User: I want to learn what makes a nanobody sit well on the catalytic subunit of bacterial molybdopterin synthase, an enzyme that helps build the molybdenum cofactor.
Target sequence: MNISAKIAELKKRPDFAENVGMILAHNGVVRKWSRAQEGKINVLEVRANKNKIEALRQEYLKHEGIYEILVESHSGKFYPGDDLLFIVVAGDIRENVKPVLSDLLNRIKSEAIEKREIFE
Starting nanobody: QVQLVESGGGLVQAGGSLRLSCAASGFTFSDKSMYWYRQAPGKEREWVAAIIISSNRIEYADSVKGRFTISRDNAKNTVYLQMNSLKPEDTAVYYCYVWLKIQYWGQGTQVTVSA

Structure prediction before any mutation:
Amino acid sequence: MNISAKIAELKKRPDFAENVGMILAHNGVVRKWSRAQEGKINVLEVRANKNKIEALRQEYLKHEGIYEILVESHSGKFYPGDDLLFIVVAGDIRENVKPVLSDLLNRIKSEAIEKREIFE
Amino acid sequence: QVQLVESGGGLVQAGGSLRLSCAASGFTFSDKSMYWYRQAPGKEREWVAAIIISSNRIEYADSVKGRFTISRDNAKNTVYLQMNSLKPEDTAVYYCYVWLKIQYWGQGTQVTVSA
Repeated sequence: MNISAKIAELKKRPDFAENVGMILAHNGVVRKWSRAQEGKINVLEVRANKNKIEALRQEYLKHEGIYEILVESHSGKFYPGDDLLFIVVAGDIRENVKPVLSDLLNRIKSEAIEKREIFE
Repeated sequence: QVQLVESGGGLVQAGGSLRLSCAASGFTFSDKSMYWYRQAPGKEREWVAAIIISSNRIEYADSVKGRFTISRDNAKNTVYLQMNSLKPEDTAVYYCYVWLKIQYWGQGTQVTVSA
């Protein structure tokens, strides 16, 4: 996934300039360190529930002022420095966009993603 | 209650034509920009054609320019997509779309273009 390319595609929509005043993006990256324990992470194993992520995306698309939401996640093995999760929220104004990104991010991580840190 | 209802899809041979319609209700149609999107199996939904009221423009995706024509009839609250010179690559579900601070989509109409 290239988050910049996805944002560029979004900006090409004919009605973007009429409707969008903010794009807010989350680019989750695999850390070399754990928040839970000492040691260096060698591999992060991820299981992403794509059906649940899509259901959450559709739920938040119903919030007033939200033009589009793009989410990319994958199951598999990830290494420190790898891109882990992309969320893009585009909408009319920051008061509508900021809470949606924040809530959606938390919900995806708690409800749709399982992670296992494998240490060196 | 906003509703968008597409019709006019079907099976057609390559090189043929179809005209899609989208009947709109539940909002002031005449002053709103209207769009056609499509989604082929296994692909992301993509915009196809748009009538942009604020700038009085009609826009097309590069893949359909010269073959497709979008139009509207404000008296009938209907937007149309005339599709000519159809290719197998045009096979998709076609959706009518409007953004009124929330996304509204029709149910879609299937277009299948056989070789």
How does this design sit before anything is changed?

Advisor: First, a caution: the structures and the binding outcomes here are all computed, and no experiment stands behind either. Residues are numbered straight along each chain, not by an antibody scheme.

The nanobody meets two stretches of the target, R13 to N19 and L61 to E68, plus K6 and D92. CDR3 does much of the work. Its W99 lies against target N19, G65, I66 and Y67 and H-bonds to the backbone of I66. K101 forms a salt bridge with D92 and pairs backbone to backbone with G65, I102 rests on K62, and Q103 touches L61 and H-bonds to the backbone of Y67. Around target P14 sit W47 from the framework and A50, I52 and E59 from CDR2, while R57 H-bonds to P14's backbone. S54 H-bonds to E18, Y35 in CDR1 H-bonds to D15, and framework E44 forms a salt bridge with K6. This design is the first parent.

User: Start at the end of CDR3. What does Q103→V do?

Advisor: Q103→V is predicted to bind much more weakly, so the parent stays. Q103 touches L61 and its side chain H-bonds to the backbone of Y67. Valine is nonpolar and cannot make that bond, which probably contributes. The model finds no placement it trusts for the variant, so there are no new contacts to read.

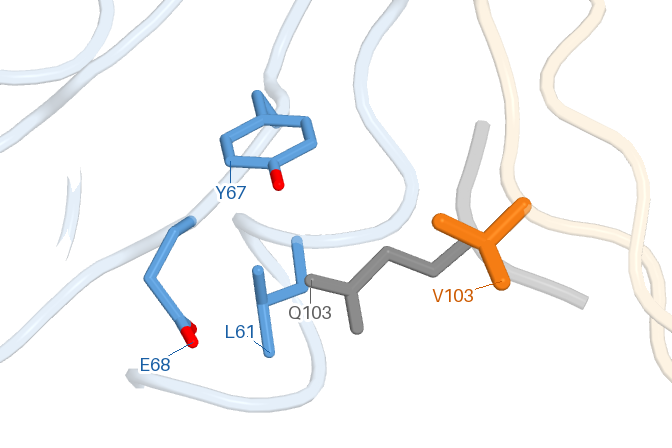
Q103→V, with the old side chain in gray, the new one in orange and target residues L61, Y67 and E68 in blue. These views use one predicted model apiece and draw its polar contacts as dashes; some don't hold up in repeat predictions, and the text doesn't count them.

User: Two positions earlier, what about K101→E?

Advisor: Predicted binding is greatly reduced by K101→E, and the parent is unchanged. K101 pairs its positive charge with target D92. Glutamate brings a negative charge to a negative partner, so repulsion is the likely problem. The variant has no reliable predicted position on the target.

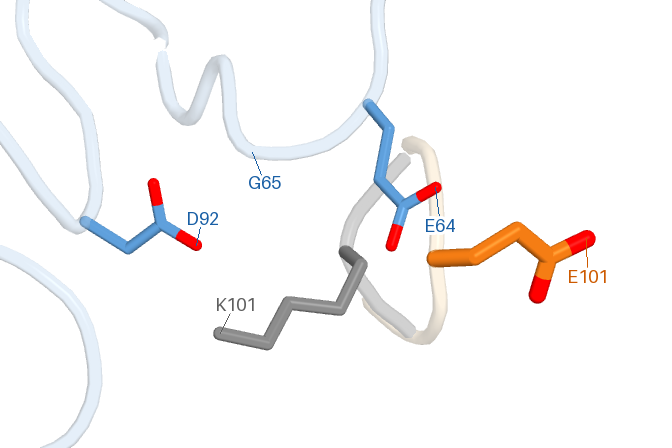
K101→E, laid onto the earlier design's pose, beside target residues E64, G65 and D92.

User: W99 touches a lot. Would W99→Y keep enough of it?

Advisor: No: W99→Y is predicted to weaken binding severely, and the parent carries on. W99 covers N19, G65, I66 and Y67 and H-bonds to the backbone of I66. Tyrosine is aromatic too, but smaller, and may cover too little of that surface. The prediction does not settle on a dependable pose.

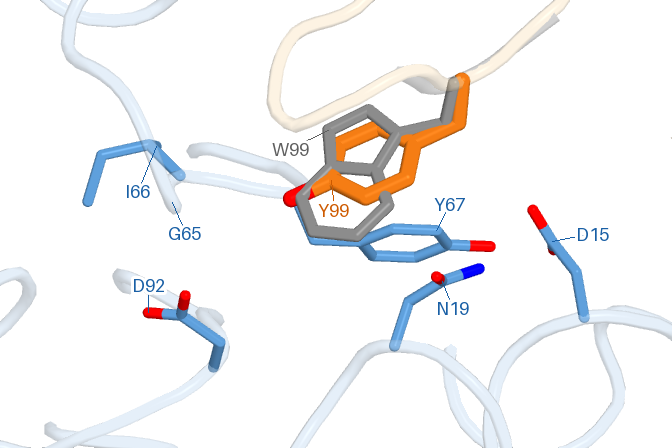
W99→Y among target residues D15, N19, G65, I66, Y67 and D92.

User: Now CDR1. What happens with S33→Y?

Advisor: S33→Y is predicted to bind far more weakly, so it is not kept. In the parent, S33 makes only slight contact with target E18. Tyrosine is much larger, and there may be no room for it here. With no trustworthy pose for the variant, that remains a guess.

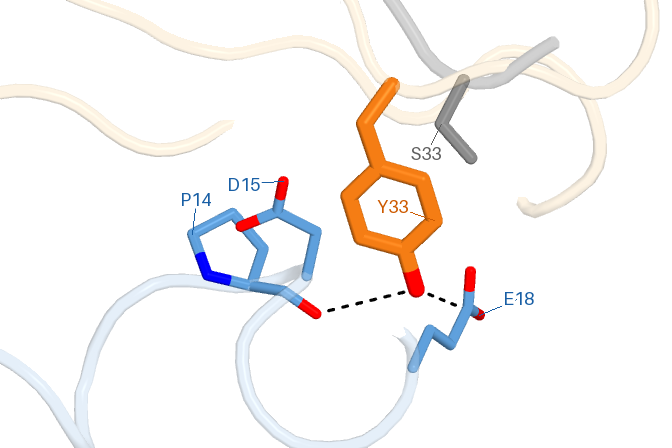
S33→Y near target residues P14, D15 and E18.

User: And E59→Q in CDR2, which swaps a charge for a neutral group of similar size?

Advisor: Predicted binding drops sharply with E59→Q, and the parent holds. E59 rests against target P14, and no salt bridge is seen there. Glutamine is close in size, so the contacts don't explain such a large loss. The variant's own placement is too uncertain to help.

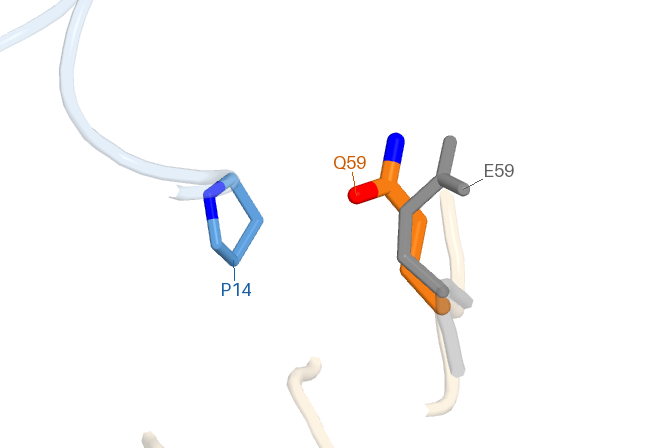
E59→Q beside target residue P14.

User: Back to position 103, this time with a large aromatic: Q103→W?

Advisor: Q103→W is predicted to weaken binding by a wide margin, leaving the parent as it was. The glutamine's contact with L61 and its H-bond to the backbone of Y67 are again at stake. Tryptophan is far bulkier, and probably doesn't fit where glutamine does. No firm pose emerges.

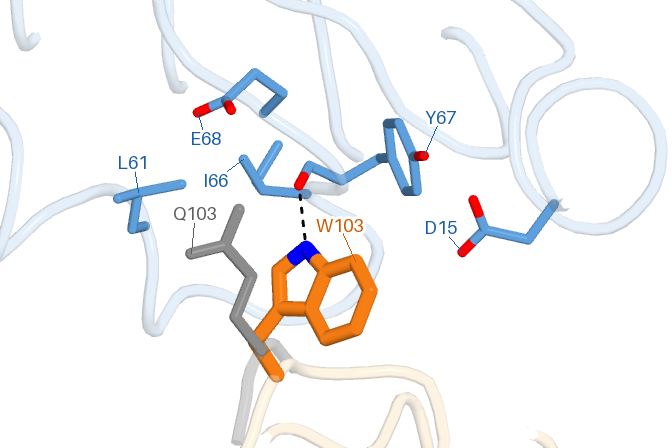
Q103→W near target residues D15, L61, I66, Y67 and E68.

User: S33 again, with a small acidic residue: S33→D?

Advisor: With S33→D, predicted binding is much reduced, and the parent stays in place. The target residue S33 lightly touches, E18, is itself acidic. Putting aspartate there probably sets two negative charges against each other. The model cannot place this variant with confidence.

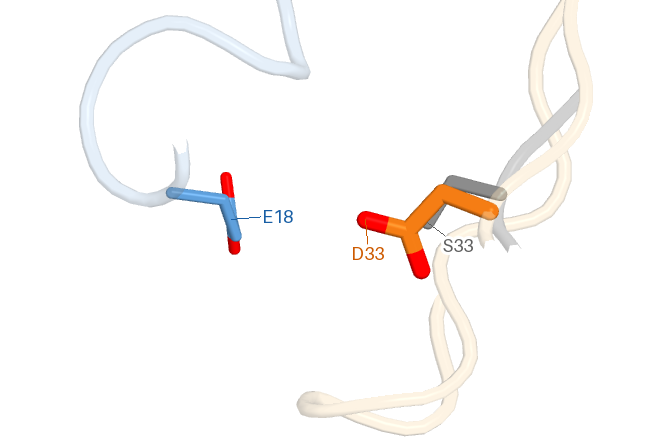
S33→D facing target residue E18.

User: What if position 99 carries a long, charged side chain, W99→R?

Advisor: W99→R is predicted to bind much more weakly, and the parent is retained. Arginine is long and can H-bond, but it lacks the broad aromatic surface that W99 lays over N19, G65, I66 and Y67. That is the likeliest loss, though the variant gives no clear pose to check it against.

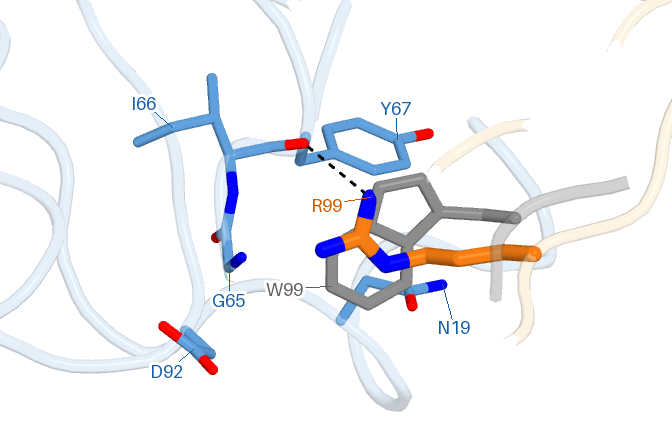
W99→R among target residues N19, G65, I66, Y67 and D92.

User: I102 is greasy and sits on a lysine. How does I102→Y fare?

Advisor: Poorly: I102→Y is predicted to weaken binding by a large amount, so I102 remains in the parent. I102 rests on target K62. Tyrosine is bigger and may not fit in the same space, but the single contact seen is thin evidence, and the variant's position is unresolved.

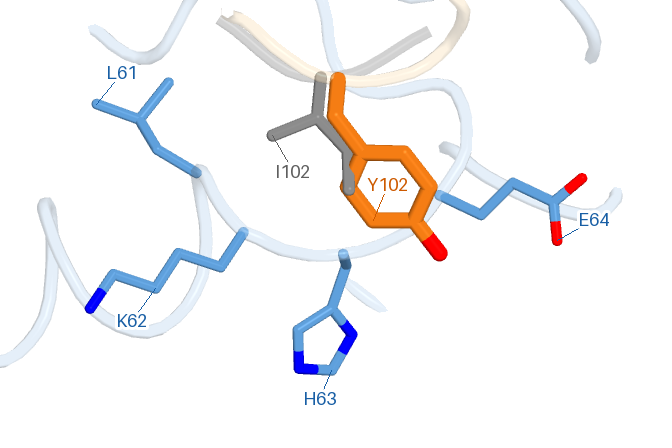
I102→Y near target residues L61, K62, H63 and E64.

User: In CDR2, what does the small trim I52→V do?

Advisor: I52→V is predicted to bind more tightly, a plain improvement, and becomes the new parent. V52 still rests on target P14, as I52 did. Elsewhere, the backbone of S54 gains an H-bond to E18, while E44 loses its salt bridge with K6. The slightly smaller side chain may let CDR2 settle better against E18.

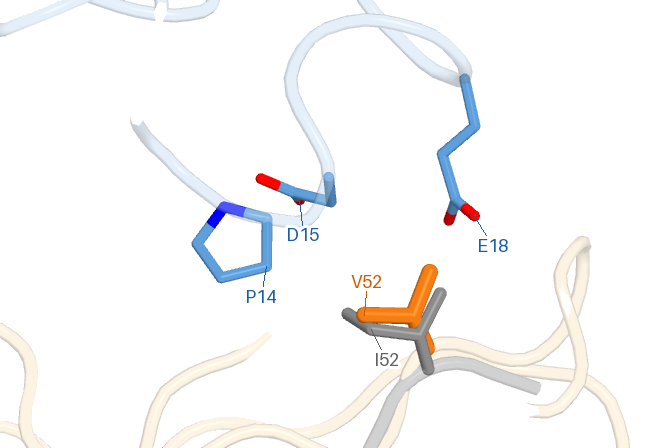
I52→V beside target residues P14, D15 and E18.

User: Does W99→R behave differently in this new parent?

Advisor: It doesn't. W99→R is again predicted to bind far more weakly, and the V52 parent stands. W99 makes the same contacts here as before, including the H-bond to the backbone of I66. The loss of aromatic surface remains the simplest explanation, again without a dependable pose for the variant.

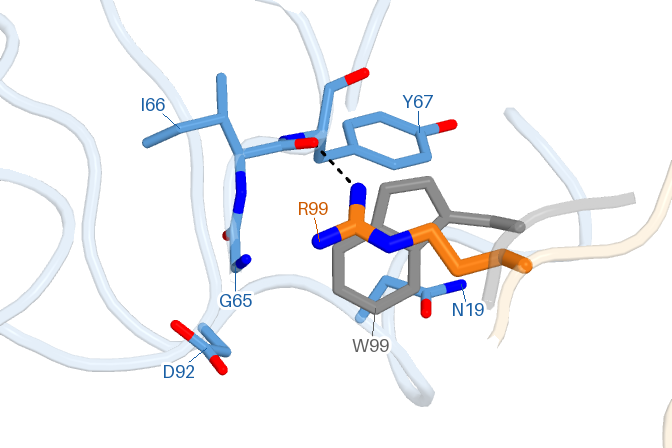
W99→R in the V52 parent, with target residues N19, G65, I66, Y67 and D92.

User: What about S33→T, which keeps the hydroxyl?

Advisor: Predicted binding is still greatly reduced with S33→T, and the parent is unchanged. In this parent S33 H-bonds to target E18. Threonine could in principle do the same, so the lost bond isn't an obvious cause. Its extra methyl group may be too much for the space, but no reliable pose shows this.

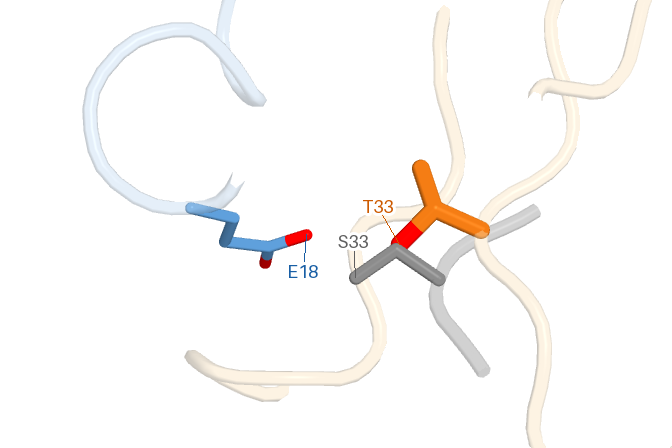
S33→T facing target residue E18.

User: And Q103→V, tried in this parent?

Advisor: Q103→V is once more predicted to weaken binding heavily, so Q103 stays. The glutamine now has more to lose: besides touching L61 and H-bonding to the backbone of Y67, it H-bonds to E68. Valine's nonpolar side chain can replace neither bond, which likely matters. The variant's pose is not resolved.

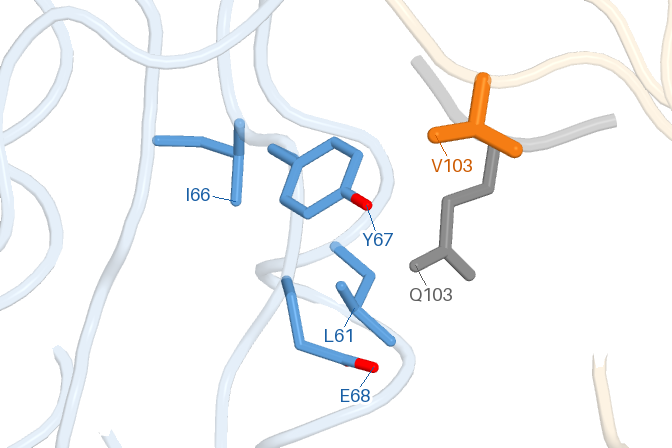
Q103→V in the V52 parent, near target residues L61, I66, Y67 and E68.

User: Y35 touches P14 and D15. What if the whole side chain goes, Y35→G?

Advisor: Y35→G is predicted to bind much more tightly, and it joins V52 in the new parent. That is striking, because Y35 rests on P14 and D15 and H-bonds to D15, while G35 has no steady contact with the target. The gains lie elsewhere: E44 regains its salt bridge with K6, W47 rests on R13, and K101 touches E64. Removing the bulky ring may let the rest of the nanobody settle closer.

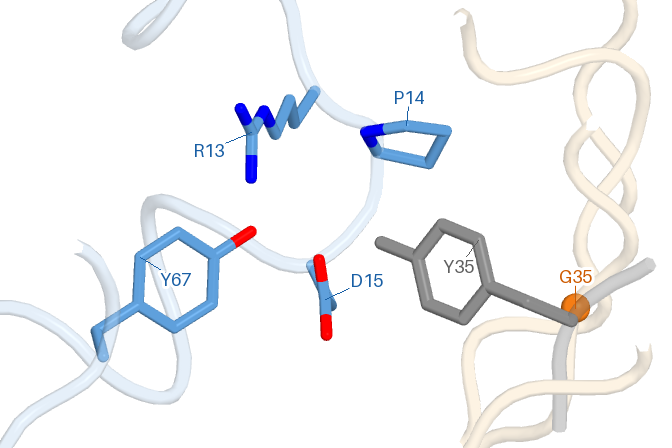
Y35→G near target residues R13, P14, D15 and Y67.

User: Y97 is another CDR3 tyrosine. How about Y97→K?

Advisor: Y97→K is predicted to bind far more weakly, so the parent with G35 and V52 remains. Y97 only grazes target D15 and Y67. A lysine near D15 looks reasonable on charge alone, so these contacts don't account for the size of the loss. The variant has no settled pose.

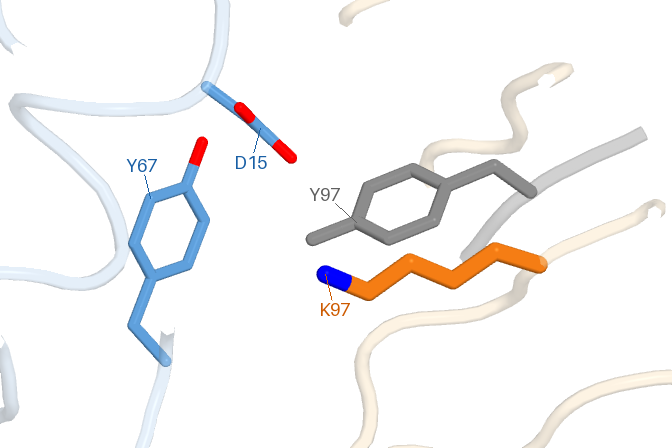
Y97→K near target residues D15 and Y67.

User: If trimming isoleucine to valine is tolerated, what about going further with V52→A?

Advisor: V52→A goes too far: predicted binding is strongly reduced, and V52 is kept. V52 rests on target P14. Alanine is smaller still and probably fills too little of the space beside that proline, though the model offers no confident placement to confirm it.

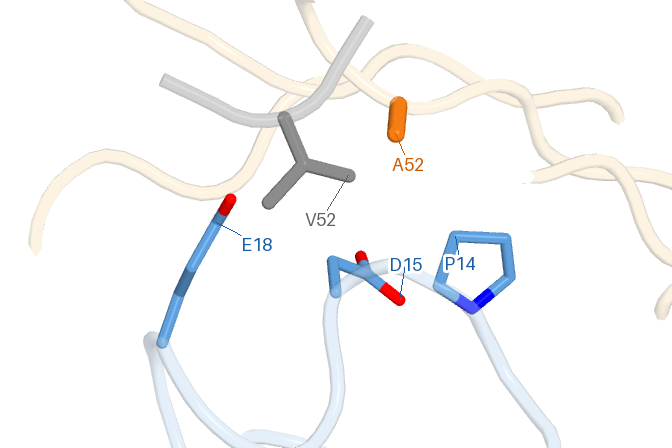
V52→A beside target residues P14, D15 and E18.

User: Does K101→E look any better in this parent?

Advisor: No, K101→E is predicted to weaken binding greatly here too, and K101 stays. The lysine now touches E64 as well as bridging to D92 and pairing with G65 through the backbone. Glutamate would face two acidic target residues, so charge repulsion is again the likely reason. No sound pose is found.

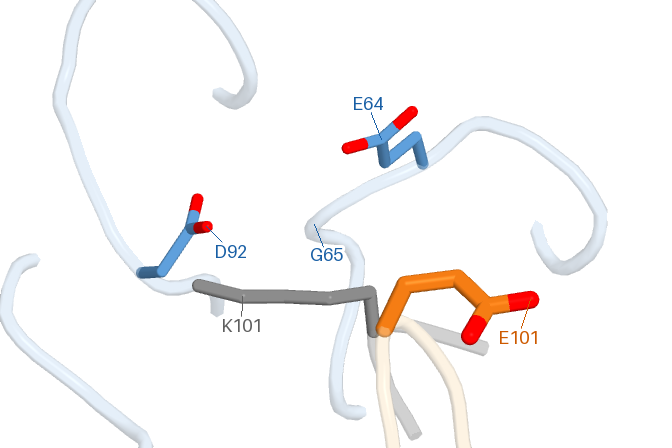
K101→E in the G35 and V52 parent, laid onto the earlier design's pose, beside target residues E64, G65 and D92.

User: And W99→L, greasy but not aromatic?

Advisor: W99→L is predicted to bind much more weakly, and the parent is kept. This time contacts can be read. L99 still touches N19 and Y67 but loses G65, I66 and the H-bond to the backbone of I66. The pose shifts, and three other bonds go: E44 with K6, K101 with D92, and Q103 with E68. Leucine is probably too small, and lacks the polar group, to hold CDR3 in place.

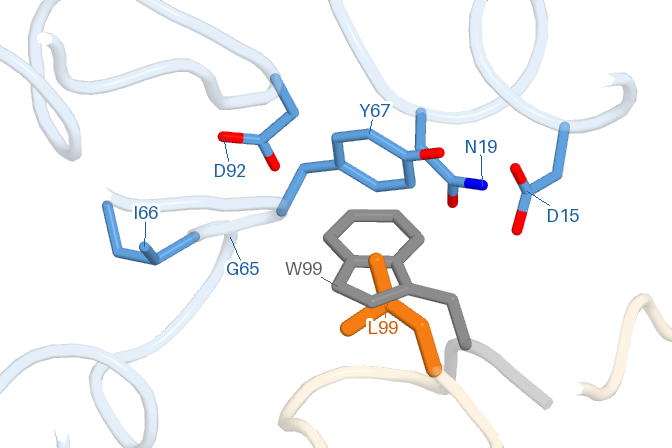
W99→L among target residues D15, N19, G65, I66, Y67 and D92.

User: So which design comes out best?

Advisor: The parent carrying I52→V and Y35→G, which is predicted to bind far more tightly than the starting design.
Best design: QVQLVESGGGLVQAGGSLRLSCAASGFTFSDKSMGWYRQAPGKEREWVAAIVISSNRIEYADSVKGRFTISRDNAKNTVYLQMNSLKPEDTAVYYCYVWLKIQYWGQGTQVTVSA

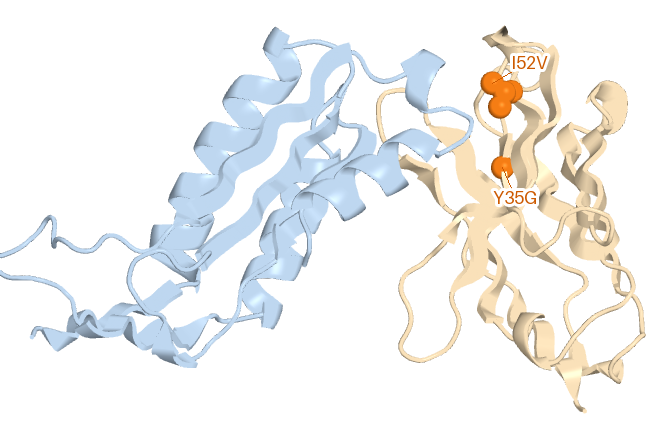
The whole complex, with the target in pale blue, the nanobody in pale orange, and the side chains that differ from the start as orange spheres.

User: What does this target want from a binder, then?

Advisor: The predictions favor a CDR3 anchored by tryptophan at 99. Tyrosine, arginine and leucine all fare much worse, so size, aromaticity and the H-bond to I66 seem to matter together. At 101 they favor a positive side chain facing D92 and E64, and glutamate fails in both parents tried. At 103 they favor a polar side chain of glutamine's size, able to H-bond to Y67 and E68; valine and tryptophan both lose. I102 and Y97 are also best left alone, though only one replacement was tried at each and the reasons are unclear.

Against P14, position 52 favors valine: isoleucine is somewhat worse and alanine much worse. E59 is worth keeping, though its contacts don't say why. Near E18, position 33 favors serine, with tyrosine, threonine and aspartate all disfavored, which suggests a small, uncharged residue. At 35, glycine is strongly favored over tyrosine, even though it touches nothing.

The things to avoid are acidic side chains facing E18, E64 or D92, and extra bulk at 33 or 103. E44 is a mixed case, since it bridges to K6 but sits close to the like-charged E9. The broader lesson is that counting a residue's own contacts can mislead: Y35 has several, yet the predictions favor losing them when the rest of the interface settles better.